Engineer: An arginine sits among alanines and other nonpolar residues on a helix of our target, a D-alanyl-D-alanine carboxypeptidase from an uncultured Caudovirales phage.

The target sequence is MPVVWQCSKDKLDPTFCQDVDELLTLRPETWYVTSSFRGLAEQAVLYIRYQAGGAKAAPAGMSAHNFGLAVDVVLDGSMKPGLQMNWDTGLPAWLGLRAAIAAHPRLHSGWSFGDWPHIEAVNWKGKRYPKPLDRVGVMT

The starting minibinder is MKKKKRKKYLKKIKKQLPKVIEEYKKRGFTDDELELIEIMGNALIDVVKEDPDYEKDDPPPEILKKIKKKFRKQAKKVLKK

A model of the two together, with the target as the first chain:
């Protein structure tokens, strides 16, 4: 099905972006891409929020999103009023996505660390970690 | 989030912002990069102050969009360098 991009593709790694678009297009369901590149300033603020007792977040430079090597996705129908927050990982659509990512040579699912909307490039850490401030993208 | 809980959360955010700025300064962030982080941190503070719908654990996506909108307005001059 055609992929619905609700975010910019401009700062994604071109190979990663193509791999994601092709993988999701081959799915029988419609998938929405809701998040892509995240700049270091935004990541730093998410980390401040986490340290103040908010949702878990990595420090700036320690998220695959900061290098244009991750996206977050939602299943169509998850955007409907009253269904937007229904993230039942037992749904065939979510299980099928997980299986498709697991079979892909360059993609990794966030299922292994409890972030099942998250899709990232395999080995993104090997390109950036442990480099301090190895900035691939812009601060924004 | 209720007024008392929001006020306590704001106090924690205001405490953490300068600590994170100092850490990134030690990691070699430039003055312009540190300014952008501080502008984004102040945008978070403003949204938490102004928006009773903000929830620290699971904020609605529209709240995050408000933070980014405030950031873009305040950061224009720095981003044009």
């Amino acid at each position: 099905m055609p992929v619905v991009w609700q975010c910019s593709k401009d700062k994604l790694d071109p190979t990663f972006c193509q791999d994601v678009d092709e993988l999701l297009t081959l799915r029988p369901e419609t998938w929405y891409v809701t998040s892509s590149f995240r700049g270091l300033a935004e990541q730093a603020v998410l980390y401040i929020r986490y340290q103040a007792g908010g949702a878990k977040a990595a420090p700036a430079g320690m998220s695959a999103h900061n290098f244009g090597l991750a996206v977050d996705v939602v299943l169509d129908g998850s955007m409907k009023p009253g269904l937007q927050m229904n993230w039942d990982t037992g749904l065939p659509a979510w299980l099928g996505l997980r299986a498709a990512i697991a079979a892909h040579p360059r993609l990794h699912s966030g299922w292994s660390f409890g972030d099942w909307p998250h899709i990232e490039a395999v080995n993104w850490k090997g390109k950036r970690y442990p480099k301090p401030l190895d900035r691939v993208g812009v601060m924004t | 989030m209720k007024k008392k809980k929001r006020k306590k959360y704001l106090k924690k955010i205001k405490k953490q912002l300068p600590k994170v700025i100092e850490e990134y300064k030690k990691r070699g962030f430039t003055d312009d990069e540190l300014e952008l982080i501080e502008i984004m941190g102040n945008a978070l503070i403003d949204v938490v102050k102004e928006d009773p719908d903000y929830e620290k654990d699971d904020p609605p996506p529209e709240i995050l969009k408000k933070i980014k909108k405030k950031f873009r307005k305040q950061a224009k001059k720095v981003l044009k360098k």

Analyst: That arginine is the target's R49, on the helix that the binder's three helices and a loop gather around. All structures and changes in binding here are computed predictions, not measurements.

Engineer: How does the first trial, with binder swaps M40T, D57K and D58E, fare?

Analyst: It ranks far lower than the start, with no reliable pose. M40 lies against the target's A41, E42 and V45, while the two loop aspartates contribute little contact. Short, polar threonine may cover that patch poorly, but three swaps share the blame.

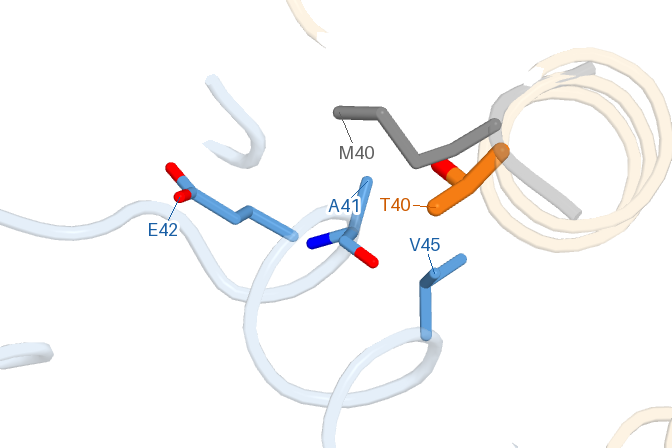
M40T is overlaid on the earlier pose near target A41, E42 and V45, with the old side chain gray, the new one orange and target residues blue. Each close-up shows one of several predicted models, with close polar atoms joined by dashes; the text counts only contacts that most of the models share.

Engineer: What about L79M, in helix 3?

Analyst: Lower, and the placement becomes uncertain. Leucine rests on the target's T140, and the more flexible methionine may hold that contact less steadily.

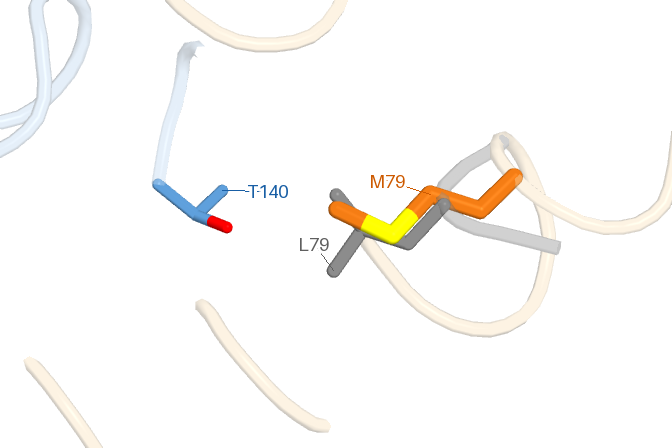
L79M is overlaid on the earlier pose beside target T140.

Engineer: And R27L with G41N?

Analyst: The pair ranks far lower, without a dependable pose. Leucine cannot make R27's hydrogen bond to the backbone of target A60. Asparagine also adds bulk where glycine grazes target V45, so either could matter.

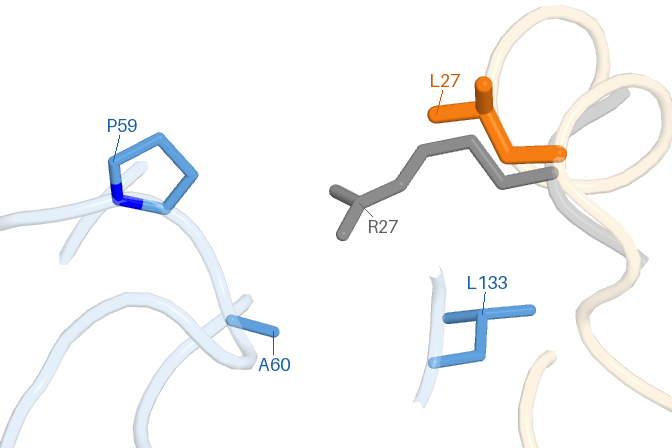
R27L is overlaid on the earlier pose near target P59, A60 and L133.

Engineer: What does Q16E do in helix 1?

Analyst: It ranks lower, and the model cannot settle on a pose. Q16 leans on the target's Q51. Glutamate has nearly the same shape, which suggests the negative charge or lost hydrogen-bond donor is unwelcome.

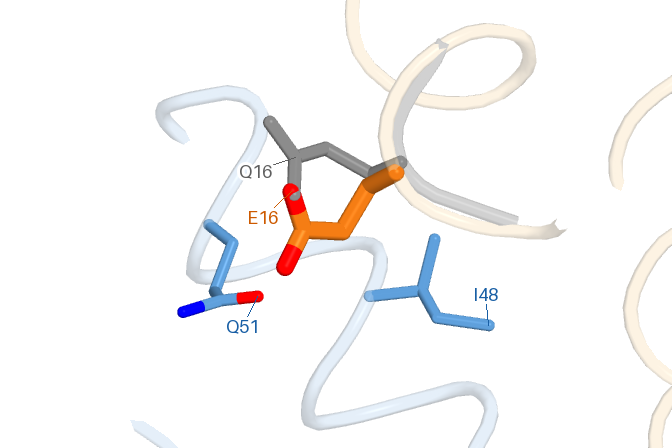
Q16E is overlaid on the earlier pose near target I48 and Q51.

Engineer: Y24K, on the same helix?

Analyst: Lower, with no trustworthy placement. Tyrosine covers the target's A44 and A60 and hydrogen-bonds to the A60 backbone. A flexible, charged lysine probably substitutes poorly for a flat ring.

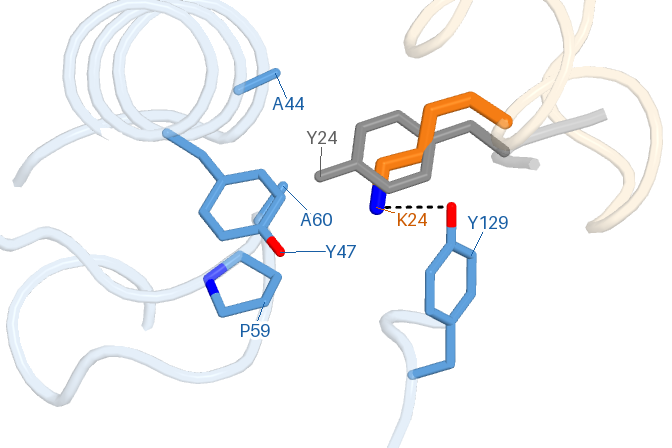
Y24K is shown with target A44, Y47, P59, A60 and Y129.

Engineer: How about K68H?

Analyst: This one ranks far lower, leaving the pose unresolved. K68 forms a salt bridge with target E42, and histidine, shorter and mostly neutral, is unlikely to maintain it.

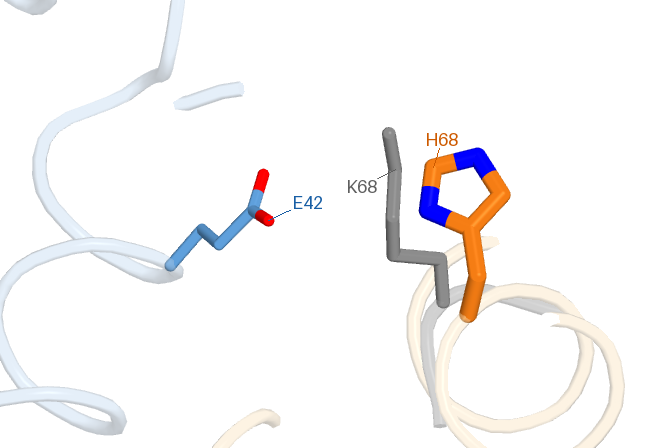
K68H is overlaid on the earlier pose beside target E42.

Engineer: What happens with Y9F, D57I and D58G?

Analyst: They rank higher, giving us a new working design. F9 keeps tyrosine's contact with target A52 and adds G54. The backbones of I57 and G58 both hydrogen-bond to target R49, perhaps helped by glycine's flexibility. The pose shifts: binder P60 meets target R38 and L46, and binder I63 meets R49, while F71 leaves target A41. No single swap can claim the gain.

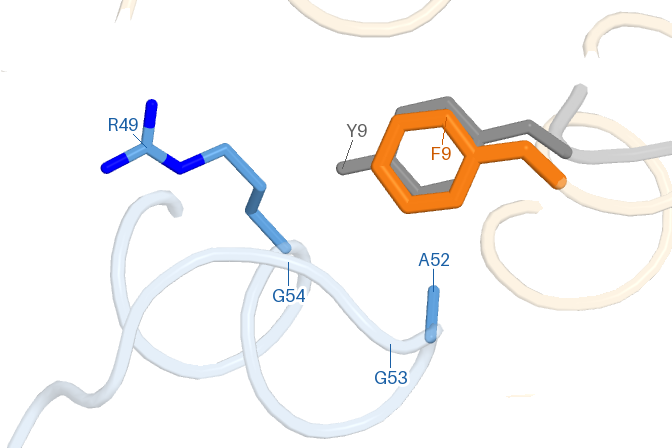
Y9F is shown with target R49, A52, G53 and G54.

Engineer: From there, R27E and E33K?

Analyst: Far lower, and no clear pose emerges. Both reverse a charge. Glutamate cannot donate R27's hydrogen bond to target A60, and lysine replaces E33's salt bridge to target R135 with likely repulsion.

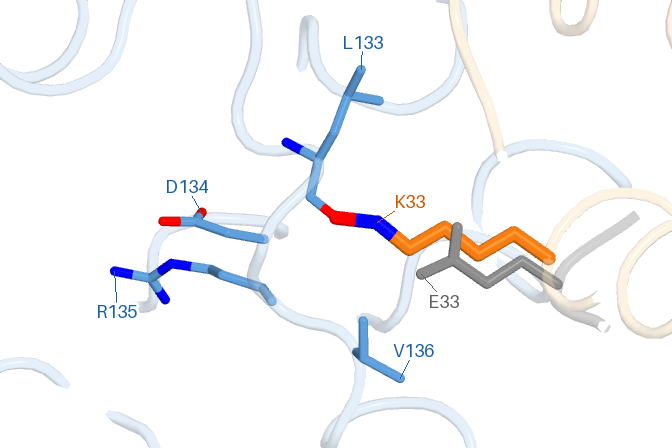
E33K is shown with target L133, D134, R135 and V136.

Engineer: And the trial combining E33G, M40F and P59K?

Analyst: It ranks lower, in a shifted pose. F40 retains methionine's target partners, A41, E42 and V45. However, G33 loses the bridge to target R135, K59 gives up proline's contact with target M85, and binder F71 leaves target V138. Those losses may explain the drop.

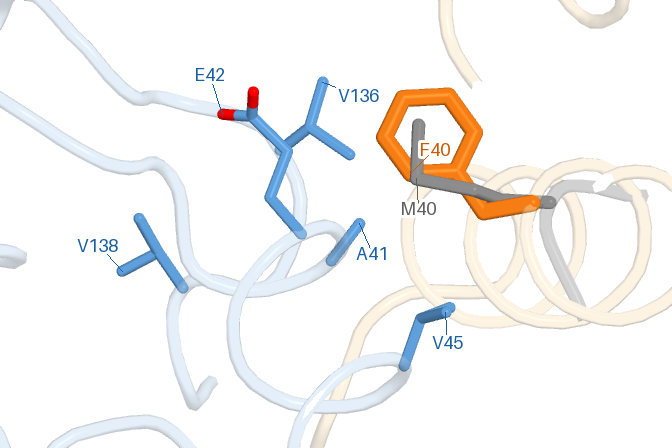
M40F is shown with target A41, E42, V45, V136 and V138.

Engineer: What of F29Y, T30V and L36Q?

Analyst: Together they rank far lower, and the binder docks differently. Position 29 trades packing on target L40 for a hydrogen bond to the G61 backbone. Q36 loses leucine's contact with target V136, and position 30 remains marginal. Making two nonpolar contacts more polar may undermine the original arrangement.

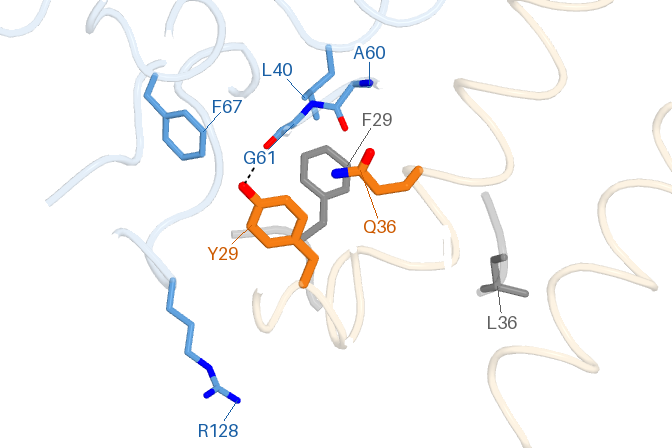
F29Y and L36Q are shown near target L40, A60, G61, F67 and R128, with the old binder overlaid on the new pose.

Engineer: K12W with Y24V?

Analyst: That ranks far lower, with no convincing placement. Tryptophan puts bulk where lysine touches target A52. Valine lacks tyrosine's ring and cannot hydrogen-bond to target A60 through its side chain. Their effects can't be separated.

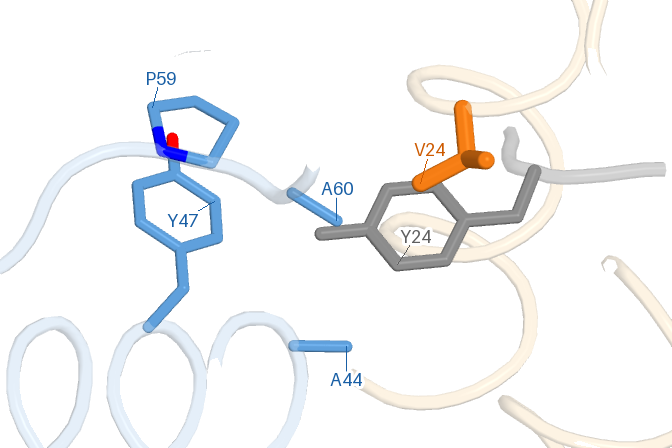
Y24V is shown with target A44, Y47, P59 and A60.

Engineer: How do L36Y and I63E compare?

Analyst: They rank far below the working design, and the pose is uncertain. L36 rests on target V136 and I63 on R49. Although glutamate might seem a natural partner for arginine, it removes nonpolar packing, and tyrosine may crowd its site.

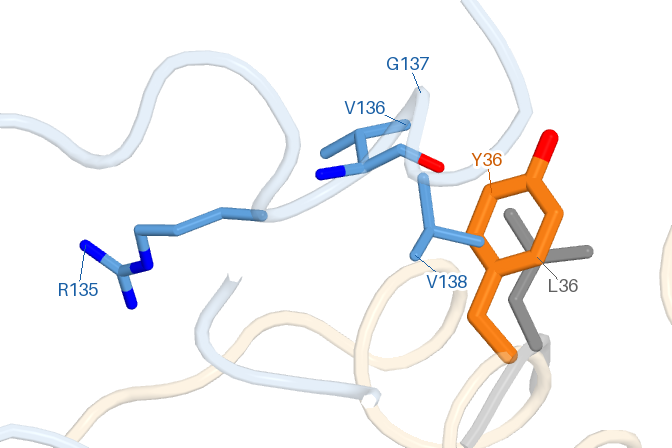
L36Y is shown with target R135, V136, G137 and V138.

Engineer: What about I13L alone?

Analyst: It ranks higher and carries forward. Isoleucine touches target A52, whereas leucine reaches both A52 and I48, so branching farther from the backbone seems to fit better. Binder Q16 also gains A52, and E33 and L36 gain target M139, although contacts with target V136, R38 and V138 are lost.

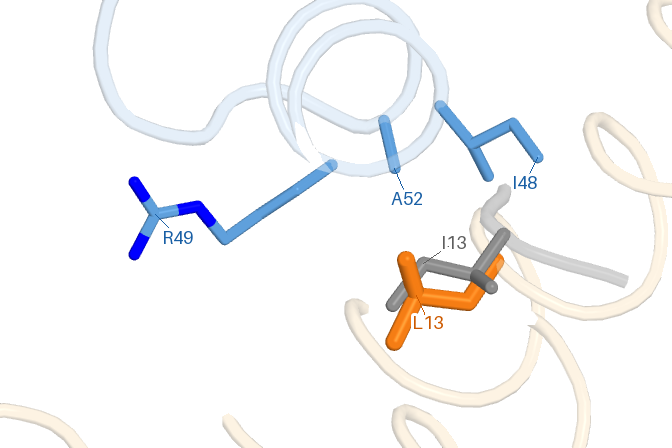
I13L is shown with target I48, R49 and A52.

Engineer: Then L13A, P60I and L64V?

Analyst: The combination ranks lower. A13 only brushes target I48 and A52, and V64 retains little of leucine's packing on target R38, E42 and L46. I60 contacts target R49 instead of L46. Binder Q16 gains a hydrogen bond to target Q51, but that apparently cannot offset two shortened side chains and other lost packing.

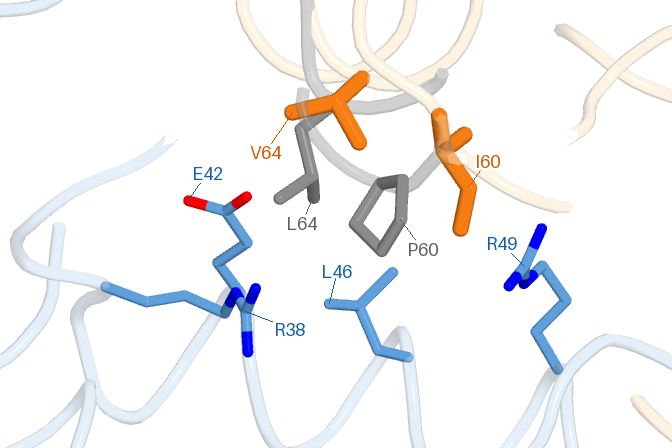
L64V and P60I are shown with target R38, E42, L46 and R49.

Engineer: Where do K12R and R27W land?

Analyst: They rank far lower. R12 touches target A52 just as lysine does, while W27 exchanges the hydrogen bond to target A60 for packing on target P59. That lost bond is the likelier cause.

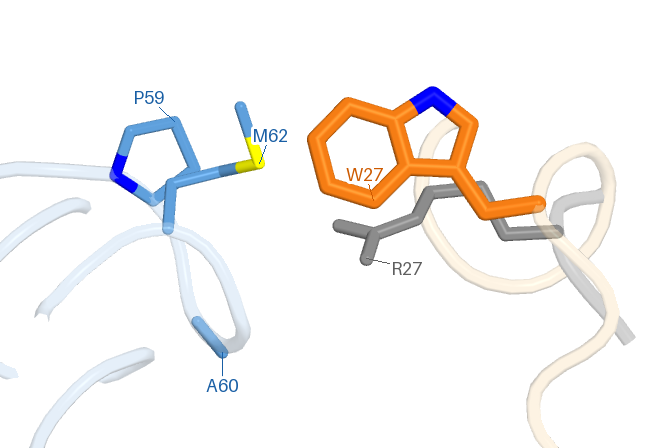
R27W is shown with target P59, A60 and M62.

Engineer: And F9T, L64Y and K68Q?

Analyst: Far lower, with no credible pose. Threonine removes the ring on target A52, tyrosine enlarges the side chain against target R38, E42 and L46, and neutral glutamine cannot form the E42 salt bridge. Any of these could contribute.

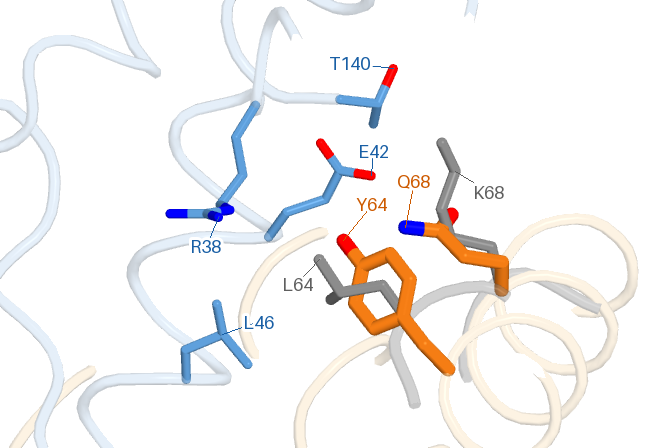
L64Y and K68Q are overlaid on the earlier pose near target R38, E42, L46 and T140.

Engineer: What about K12R with Y24H?

Analyst: This trial ranks higher, and both swaps stay. R12 now adds a hydrogen bond to the backbone of target A52. H24 keeps tyrosine's packing and hydrogen bond at target A60, trading A44 for Y47 and P59. Binder E23 also gains a hydrogen bond and packing with Y47, and F29 reaches A60. Unlike lysine or valine, histidine preserves a polar ring, which may suit this spot, though neither swap is isolated.

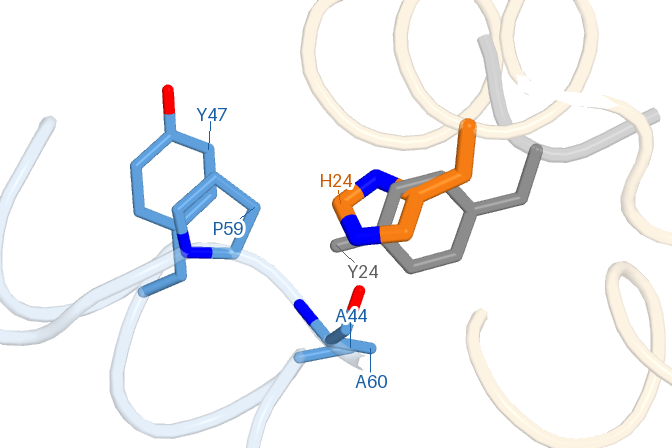
Y24H is shown with target A44, Y47, P59 and A60.

Engineer: Which design is best overall?

Analyst: That one, carrying Y9F, K12R, I13L, Y24H, D57I and D58G. It ranks far higher than the start, with a confidently predicted interface.

Its sequence is MKKKKRKKFLKRLKKQLPKVIEEHKKRGFTDDELELIEIMGNALIDVVKEDPDYEKIGPPPEILKKIKKKFRKQAKKVLKK

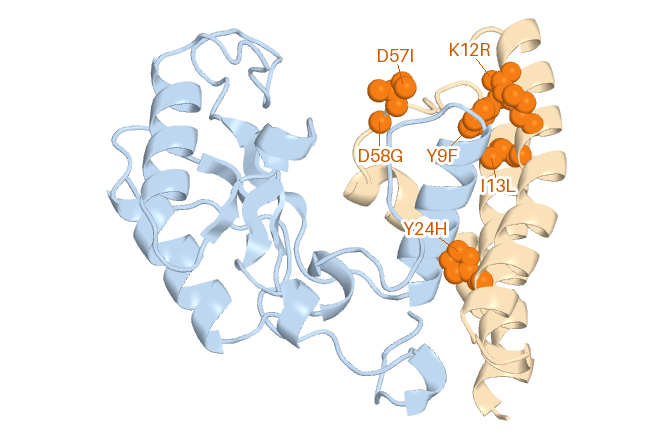
The whole final complex shows the target in pale blue and the binder in pale orange, with side chains that differ from the start as orange spheres.

Engineer: So what does this target want from a binder?

Analyst: The predictions favor nonpolar cover along its helix: binder F9 and L13 around target I48 and A52, V20 on Y47 and I48, I37 and M40 around A41, and L64 on L46. At the edges, they favor binder F29 on target L40, L36 on M139, and leucine at 79.

Among polar positions, they favor a hydrogen-bonding ring at binder 24 and arginine at 27, both engaging the target's A60 backbone. They also favor neutral glutamine at 16, lysine at 68 opposite target E42, and a loop at 56 to 58 that offers its backbone to target R49.

They disfavor shrinking the nonpolar contacts or making them polar, removing the ring at 24, and giving up the positive side chains at 27 or 68. The evidence is cleanest at 13, 16, 24, 68 and 79, where single swaps isolate the predicted effect.